# Mutating an antibody Fv against a molluscan BolA-like protein 3

The target, BolA-like protein 3 from Mollusca (possibly one domain of it): MTEGEQKIFQVLKKKFPKHTEIQVADISGGCGAMFEVSIEAEEFRGLKTVKQHMLVNQALKEEIAQMHGMRINTKVPS

The starting antibody Fv: VH: EVQLVESGGGLVQPGGSLRLSCAASGFTDDYYYMNWVRQAPGKGLEWVGFIMNKARGYTTEYSTSVKGRFTISRDNSKNTLYLQMNSLRAEDTAVYYCARFDMVLMGAFWGQGTLVTVSS VL: DIQMTQSPSSLSASVGDRVTITCRASSSVFLLHWYQQKPGKAPKLLIYDASVLLSGVPSRFSGSGSGTDYTLTISSLQPEDFATYYCQQFKDFHSTFGQGTKLEIK

Predicted complex (target, then binder):
Amino acid sequence: MTEGEQKIFQVLKKKFPKHTEIQVADISGGCGAMFEVSIEAEEFRGLKTVKQHMLVNQALKEEIAQMHGMRINTKVPS
Amino acid sequence: EVQLVESGGGLVQPGGSLRLSCAASGFTDDYYYMNWVRQAPGKGLEWVGFIMNKARGYTTEYSTSVKGRFTISRDNSKNTLYLQMNSLRAEDTAVYYCARFDMVLMGAFWGQGTLVTVSS
Amino acid sequence: DIQMTQSPSSLSASVGDRVTITCRASSSVFLLHWYQQKPGKAPKLLIYDASVLLSGVPSRFSGSGSGTDYTLTISSLQPEDFATYYCQQFKDFHSTFGQGTKLEIK
């Protein structure tokens, strides 16, 4: 993982202790400009998708300031 | 509340110059990318360009239709975005919006627009 | 620049109709958003990342698609839905809009 990917992964791991899966990929060729984040976590249960994405955005607010964009995929554990 | 207010539009002759301003409030302006979008009368939306945030060094990008003629800048002490338009052409006639596009998220915020008319 | 083509360019429909608007990209895009614009107003974001409705957007709006082909659907038109609709893409530090679809009352 790149340094940017690892930083984002560690922040999500701390902010979502009930996660079951976290994947972070730099999709800008390693430039740290664009990331895709996939996270499965119990914290999302009962929330609409936009609310789930709001939680991820708040968790990563400082990291998002240093990137051009981010795609968020959220899932509730089965 | 996020507010964006454009000003500086008006009538200008072909080949002339004009500077638009966008006053921003309700957010920290050195955190977000800021965009200009235009709409010719009766036509669709056209992205003009953006300026990145402090973390990205305030780098700019432009559509091919305006690159080399338009310059985007920002003054964060005044919470203000600028569009310097040079070598204006009739096809630049449009309402110009400033906009904040949240890349992941919860909103796109637009000003009310300011009209630029390029005519003899 | 990636070219975004909307279909149809305009259509007439009645209150209660189901309407489908498509947006096709000349190559794969990263993010795709849908906007509604009423005369004299700035555009309003309805759907981000192809399919996610913003808070406050009625559930009769839905979006789908990936890669190059994207669809906005209104399941039962209401009087307030008569407007022009735009898709917007982001990729490689650039953005482009579709040419718009004007939805008129029949």
């Amino acid at each position: 993982m790149t340094e940017g990917e690892q930083k984002i992964f560690q922040v999500l791991k701390k902010k979502f202790p009930k996660h079951t899966e976290i994947q972070v990929a730099d999709i800008s060729g390693g430039c740290g400009a664009m990331f895709e984040v996939s996270i499965e976590a119990e914290e999302f249960r009962g929330l609409k998708t936009v609310k789930q994405h709001m939680l991820v955005n708040q968790a990563l607010k400082e990291e998002i300031a240093q990137m051009h964009g981010m795609r968020i995929n959220t899932k509730v554990p089965s | 509340e996020v507010q964006l207010v454009e000003s500086g539009g008006g009538l200008v002759q072909p080949g002339g110059s004009l500077r638009l301003s966008c006053a921003a409030s309700g957010f920290t302006d050195d955190y977000y990318y800021m965009n200009w979008v235009r709409q010719a009368p009766g036509k669709g939306l056209e992205w003009v360009g953006f300026i990145m945030n402090k973390a990205r060094g305030y780098t700019t990008e432009y559509s091919t239709s305006v690159k080399g003629r338009f310059t985007i800048s920002r003054d964060n002490s005044k919470n203000t975005l600028y569009l310097q338009m040079n070598s204006l052409r009739a096809e630049d006639t449009a309402v110009y919006y400033c906009a904040r596009f949240d890349m992941v998220l919860m909103g796109a915020f637009w000003g009310q627009g300011t009209l630029v008319t390029v005519s003899s | 620049d990636i070219q975004m083509t909307q279909s149809p360019s305009s259509l007439s429909a009645s209150v209660g109709d189901r309407v489908t608007i498509t947006c096709r990209a000349s190559s794969s895009v990263f993010l795709l958003h849908w906007y509604q614009q009423k005369p004299g107003k700035a555009p309003k974001l309805l759907i981000y990342d192809a399919s996610v409705l913003l808070s406050g957007v009625p559930s009769r709006f839905s979006g789908s698609g990936s890669g190059t082909d994207y669809t906005l659907t209104i399941s039962s038109l209401q009087p307030e839905d008569f407007a022009t609709y735009y898709c917007q893409q982001f990729k490689d530090f650039h953005s482009t809009f579709g040419q718009g679809t004007k939805l008129e009352i029949k």

The site spans a helical stretch from Thr49 to Gln66, a loop holding Met67 and His68, and a strand from Gly69 to Ile72, with Ile27 and Met34 alongside. Binder residues are marked HC (heavy chain) or LC (light chain) and numbered sequentially along each chain; unmarked residues are the target's. All structures and binding effects here are computed, not measured. Each mutant is made from, and compared with, the best design so far.

## HC F50Y/N53M with LC Y48N

Q: Should I expect these mutations to leave binding intact, or change it?

A: Change it, much for the worse, by prediction. Beforehand, HC Phe50 rests against His68, HC Asn53 hydrogen-bonds to the Ala65 backbone, and LC Tyr48 contacts Val50 and His53. Methionine cannot supply asparagine's side-chain bond, but with three changes and no reliable pose, the cause stays open.

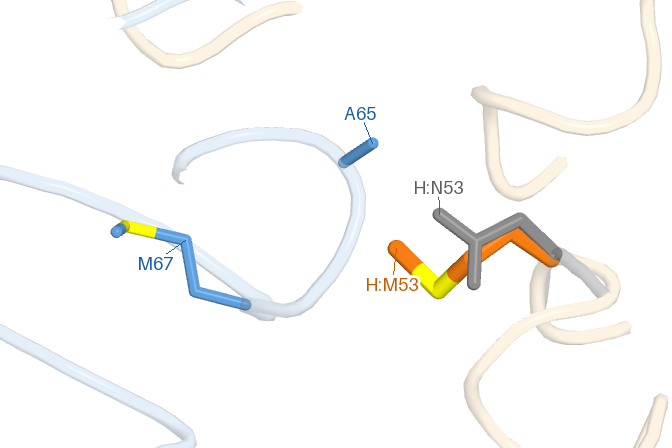
HC N53M overlaid on the earlier pose near Ala65 and Met67, with the old side chain gray, the new one orange and target residues blue. Only one of the repeated predictions is pictured each time, with dashes for its possible hydrogen bonds; the description keeps to bonds found in a majority of the models.

## LC F93Y

Q: Can you tell me plainly whether LC F93Y helps or harms binding?

A: It harms predicted binding. LC Phe93, in CDR-L3, lies against Ala33 and His68. The added hydroxyl may fit poorly there, though the mutant's placement is too uncertain to tell.

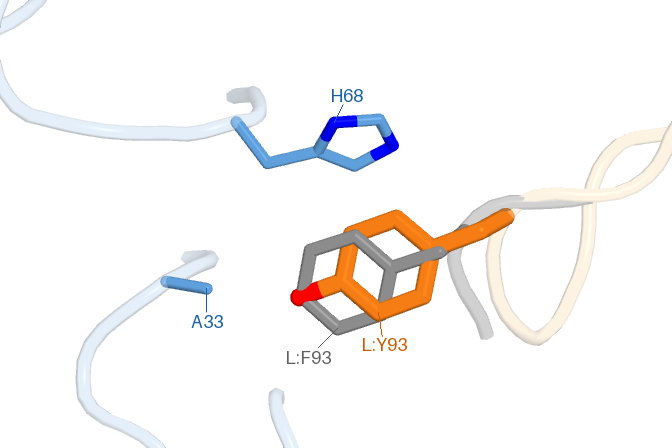
LC F93Y beside Ala33 and His68.

## LC S55D

Q: Quick question: does LC S55D make the Fv bind better?

A: Yes, predicted binding goes up. LC Ser55, in CDR-L2, only grazes Val50 and Lys51, whereas aspartate forms a salt bridge with Lys51. That charge pairing probably outweighs the loss of HC Met106's contact with Met54. The mutation is carried forward.

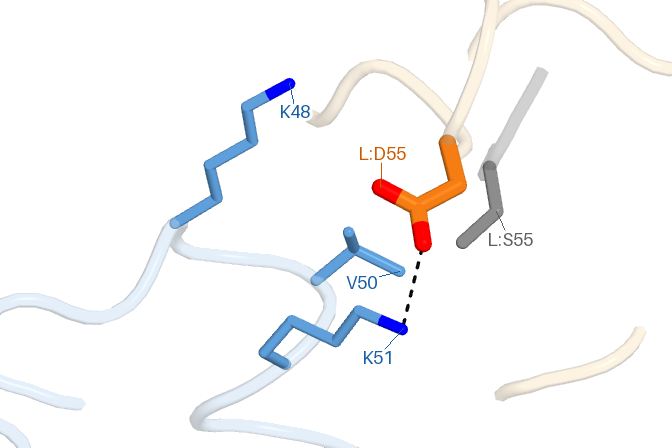
LC S55D near Lys48, Val50 and Lys51.

## HC Y33D/A55S/R56Y

Q: I'm tempted to drop HC Y33D/A55S/R56Y. Would I miss a better binder?

A: No, drop it; predicted binding declines. HC Asp33 keeps tyrosine's contacts with His68 but loses its hydrogen bond to the Met67 backbone. HC Ser55 gains a bond to the Ala65 backbone, while HC Tyr56 trades arginine's bond to the Gln66 backbone for packing against Ala33, Met67 and His68. HC Tyr31 also lets go of Lys61 and Ala65. The losses seem to outweigh the gains, though no single mutation can be blamed.

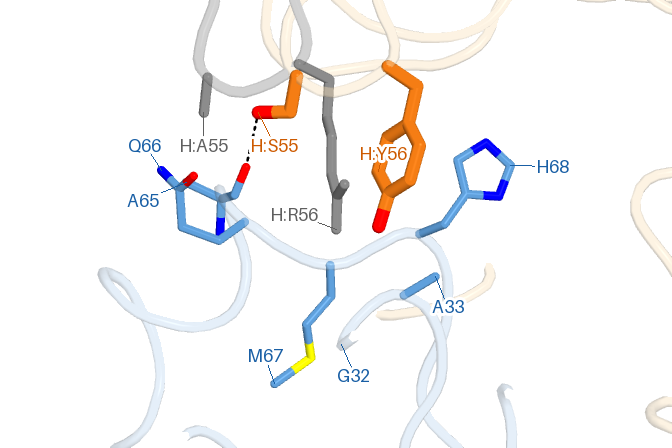
HC R56Y and A55S near Ala33, Ala65, Gln66, Met67 and His68.

## LC F30E

Q: Should LC F30E be considered a gain-of-binding variant?

A: No, it loses predicted binding heavily and yields no dependable pose. LC Phe30, in CDR-L1, nestles among Ile27, Met34, Met70 and Arg71, and its backbone hydrogen-bonds to Arg71. A carboxylate probably suits this largely nonpolar patch badly, despite the nearby arginine.

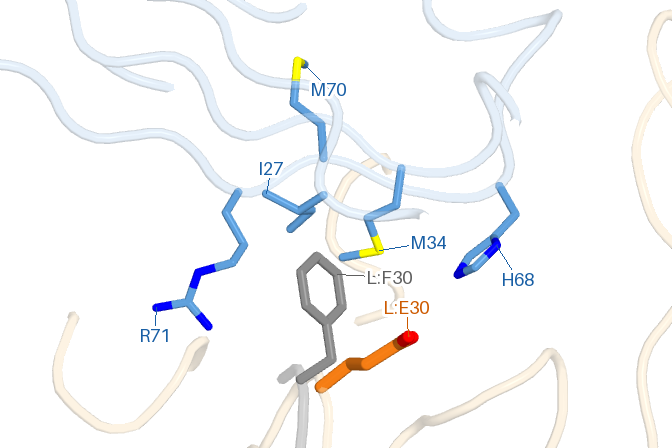
LC F30E among Ile27, Met34, Met70 and Arg71.

## LC F93W

Q: Should I expect LC F93W to leave binding intact, or change it?

A: Change it, for the worse, the model says. Tryptophan lies against His68 as phenylalanine does. Elsewhere, HC Asp29 gains a salt bridge with Lys61, while HC Tyr31 loses its bond to that residue's backbone. These contacts do not clearly explain the decline.

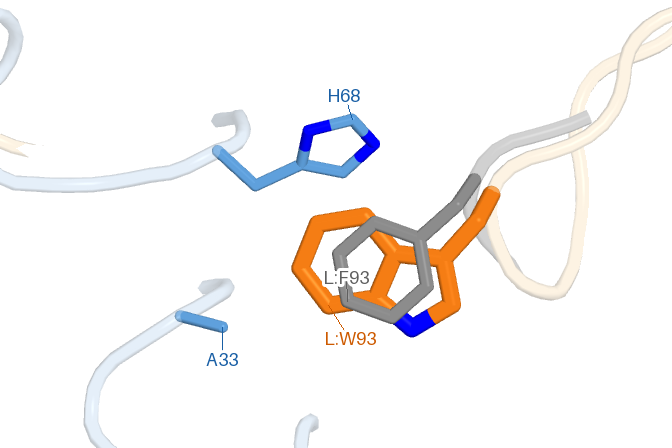
LC F93W beside Ala33 and His68.

## HC Y31D with LC D55S/F93S

Q: Plainly, does this combination help or harm binding?

A: It harms predicted binding. HC Tyr31, in CDR-H1, contacts Lys61 and Ala65 and bonds to the Lys61 backbone; aspartate holds nothing steadily. LC Ser55 gives up the Lys51 salt bridge, and LC Ser93 hardly reaches His68. Each shorter side chain sheds contact, so all three may contribute.

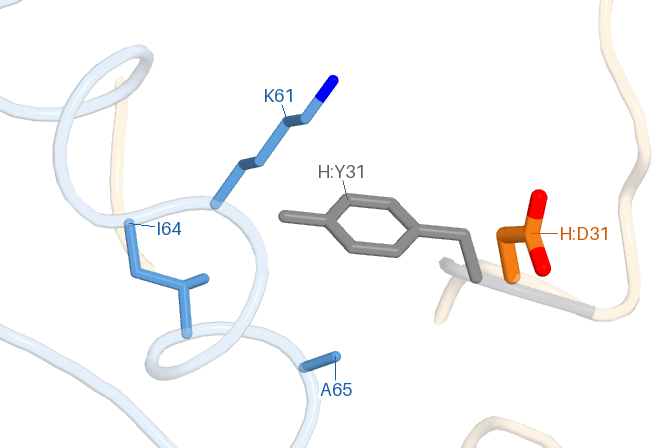
HC Y31D near Lys61, Ile64 and Ala65.

## LC D55H

Q: Does LC D55H make the Fv bind better?

A: No, it is predicted to bind worse. Histidine loses the Lys51 salt bridge and finds no lasting partner. Together with the serine comparison, this suggests that negative charge is what counts here.

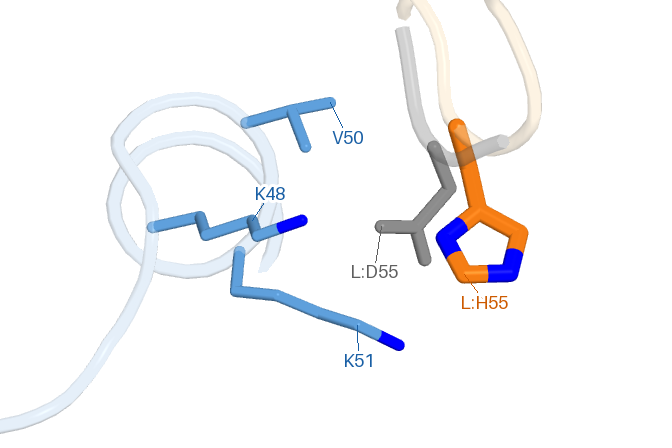
LC D55H near Lys48, Val50 and Lys51.

## LC D49K

Q: If I drop LC D49K from the panel, do I miss a better binder?

A: No, drop it; predicted binding falls steeply. LC Asp49, in CDR-L2, forms a salt bridge with Arg71. The mutant has no trustworthy pose, plausibly because lysine turns that attraction into repulsion.

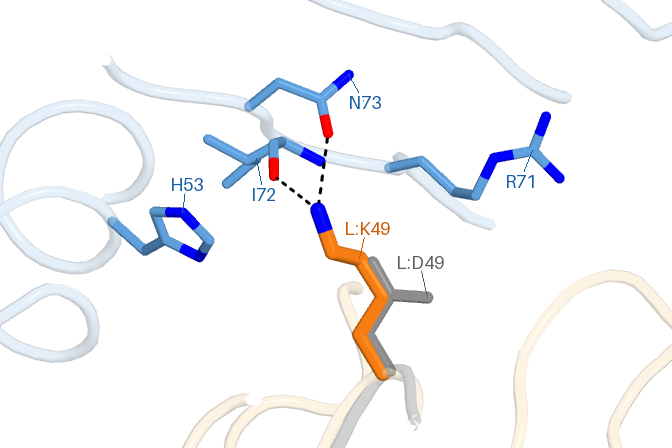
LC D49K near His53, Arg71, Ile72 and Asn73.

## LC F30Y

Q: Does LC F30Y count as a gain-of-binding variant?

A: No, it loses predicted binding. Of phenylalanine's partners, tyrosine keeps only Met34, and the backbone bond to Arg71 disappears. LC Leu31 picks up Met34 and Arg71, apparently without compensating. Even one hydroxyl seems to unseat the ring from this nonpolar patch.

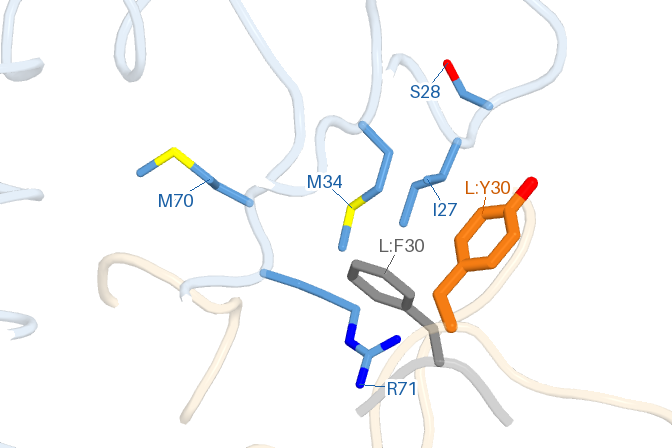
LC F30Y among Ile27, Met34, Met70 and Arg71.

## LC Y48V

Q: Should I expect LC Y48V to leave binding intact, or change it?

A: Change it, for the better, by prediction, so it is carried forward. Framework residue LC Tyr48 leans on Val50 and His53 and hydrogen-bonds to His53; valine makes no persistent target contact. The contacts do not explain the gain, though removing a bulky ring might ease crowding against the helix.

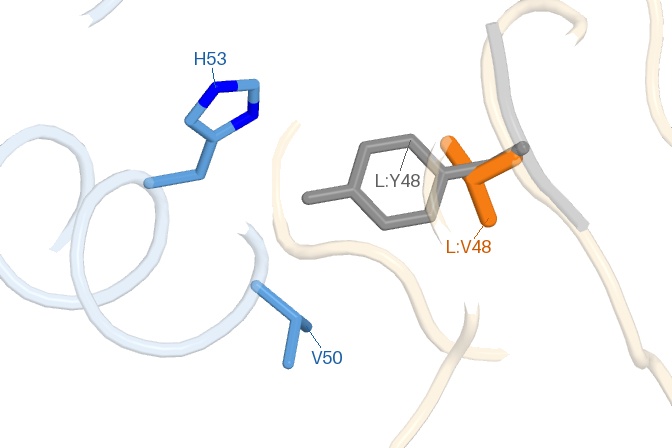
LC Y48V near Val50 and His53.

## HC L105N/M106I with LC L54V

Q: Tell me plainly, do these mutations help or harm binding?

A: They help greatly in the prediction, and all three are kept. In CDR-H3, HC Leu105 merely touches Asn57. Asparagine instead lies against Arg71 and Ile72, bonds to the Ile72 backbone, and bonds to His53 through its own backbone. HC Ile106 extends methionine's His53 contact to Met54 and Asn57. LC Val54 gives up leucine's faint touch on Val50.

Meanwhile, HC Met103 gains a backbone-to-backbone bond with Met70, HC Arg56 settles against Met67 and His68, and HC Phe50 leaves His68. A strand's exposed edge offers hydrogen-bond partners, and CDR-H3 now appears to use them, though no mutation can be credited alone.

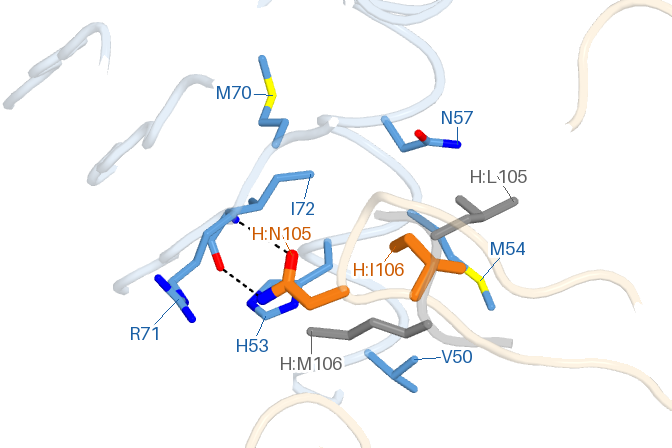
HC L105N and M106I, with the old binder overlaid on the new pose, near His53, Met54, Asn57, Met70, Arg71 and Ile72.

## HC N53L/N105H with LC D49N

Q: Quick question: does this trio make the Fv bind better?

A: No, it is predicted to bind far worse, with no settled pose. Leucine cannot copy HC Asn53's bond to the Ala65 backbone, histidine may not match HC Asn105's fit against Ile72, and neutral LC Asn49 cannot form a salt bridge with Arg71. Any of these could matter.

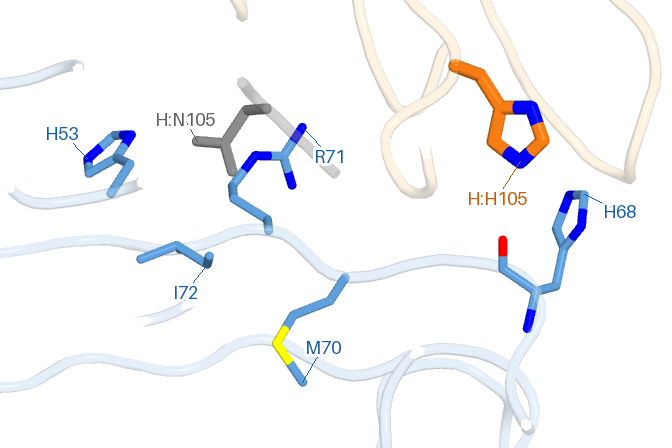
HC N105H overlaid on the earlier pose near His53, Met70, Arg71 and Ile72.

## HC M103R/N105G with LC D55S

Q: I'm tempted to drop this mutant. Would I miss a better binder?

A: No, drop it; predicted binding declines sharply and the pose is unresolved. Arginine puts a charge where HC Met103 meets His68, and glycine removes the HC Asn105 side chain from the strand. Serine forfeits LC Asp55's salt bridge, which by now is with Lys48. Their effects cannot be separated.

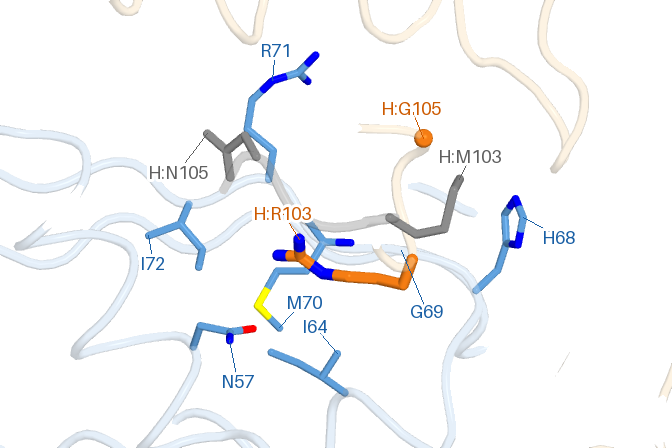
HC M103R and N105G overlaid on the earlier pose near Asn57, His68, Met70, Arg71 and Ile72.

## LC V52S

Q: Should LC V52S be considered a gain-of-binding variant?

A: No, predicted binding is about unchanged, and valine stays. LC Val52, in CDR-L2, sits against Thr49 and Val50, while serine only brushes them and His53. This packing apparently contributes little.

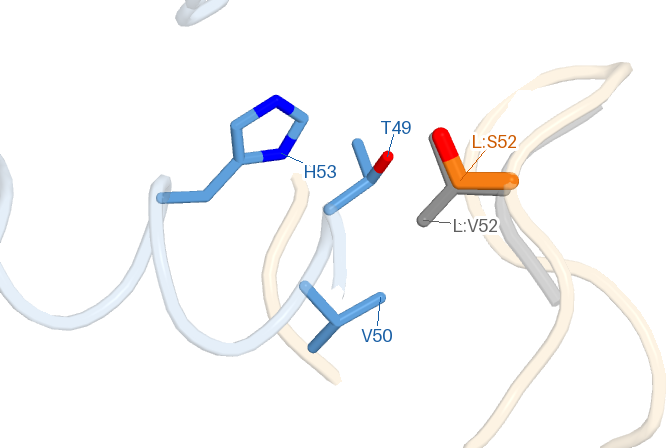
LC V52S near Thr49, Val50 and His53.

## HC R56P

Q: Should I expect HC R56P to leave binding intact, or change it?

A: Change it, much for the worse, in the model. HC Arg56, in CDR-H2, bonds to the Gln66 backbone and lies along Met67 and His68. Proline cannot donate a hydrogen bond and may distort the loop, although no reliable pose confirms this.

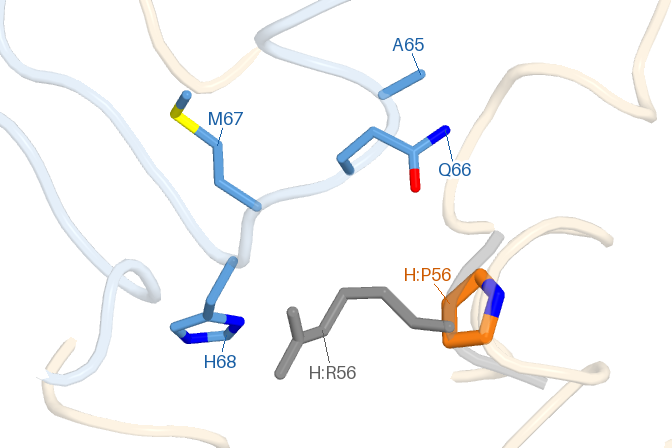
HC R56P overlaid on the earlier pose near Ala65, Gln66, Met67 and His68.

## HC N105D/I106M with LC D55S

Q: Plainly, does this set help or harm binding?

A: It badly harms predicted binding and leaves the pose uncertain. Aspartate lacks the amide donor that HC Asn105 probably offers the Ile72 backbone. Methionine replaces HC Ile106 against the helix, and serine again removes the Lys48 salt bridge. The blame cannot be apportioned.

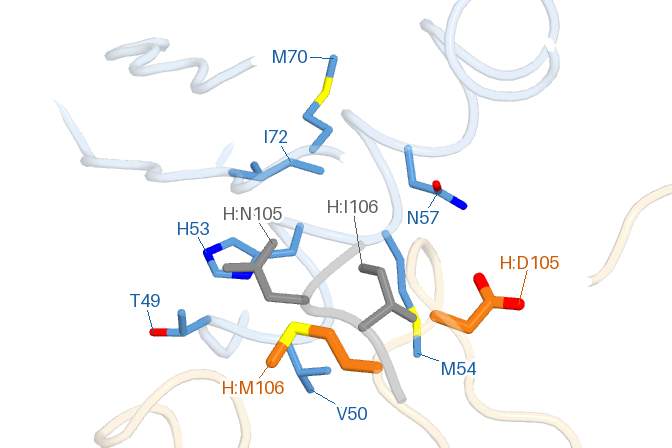
HC N105D and I106M overlaid on the earlier pose near His53, Met54, Asn57 and Ile72.

## LC F30K

Q: Does LC F30K make the Fv bind better?

A: No, it is predicted to bind far worse. Lysine keeps Met34 but loses Ile27, Gly69, Met70 and the backbone bond to Arg71, and several heavy-chain contacts also vanish. As with glutamate and tyrosine, polarity seems unwelcome here.

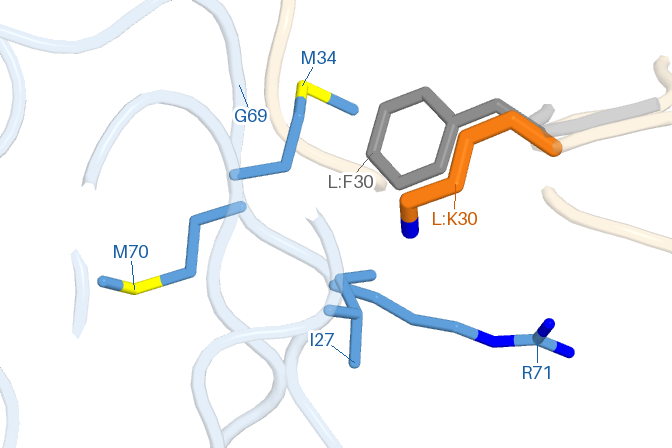
LC F30K among Ile27, Met34, Gly69, Met70 and Arg71.

## What this target wants from a binder

The best design overall carries HC L105N/M106I and LC Y48V/L54V/S55D, and is predicted to bind far better than the start.

Its sequence: VH: EVQLVESGGGLVQPGGSLRLSCAASGFTDDYYYMNWVRQAPGKGLEWVGFIMNKARGYTTEYSTSVKGRFTISRDNSKNTLYLQMNSLRAEDTAVYYCARFDMVNIGAFWGQGTLVTVSS VL: DIQMTQSPSSLSASVGDRVTITCRASSSVFLLHWYQQKPGKAPKLLIVDASVLVDGVPSRFSGSGSGTDYTLTISSLQPEDFATYYCQQFKDFHSTFGQGTKLEIK

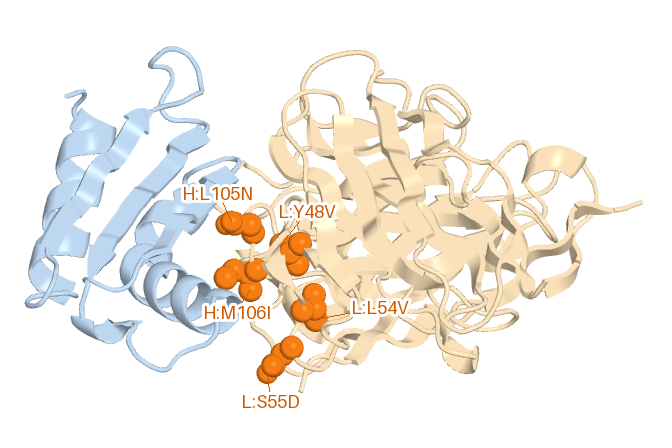
The final complex, with the target pale blue, the binder pale orange and side chains that differ from the start as orange spheres.

The predictions favor phenylalanine at LC 30 against the Ile27, Met34 and Met70 patch, and at LC 93 against His68. They favor negative charge at LC 49 for Arg71 and at LC 55 for Lys48 or Lys51. Valine outperforms tyrosine at LC 48, while LC 52 tolerates serine.

In the heavy chain, they favor a CDR-H3 that hydrogen-bonds along the Met70 to Ile72 strand and packs against the helix, as HC Asn105 and Ile106 do, although these two are never tested singly. HC Arg56 is worth keeping by Gln66; so, less certainly, are HC Tyr31, Tyr33 and Asn53 along Lys61 to His68.

They disfavor polar or charged groups at LC 30, larger aromatics at LC 93, lysine facing Arg71, loss of the charge at LC 55, and proline at HC 56.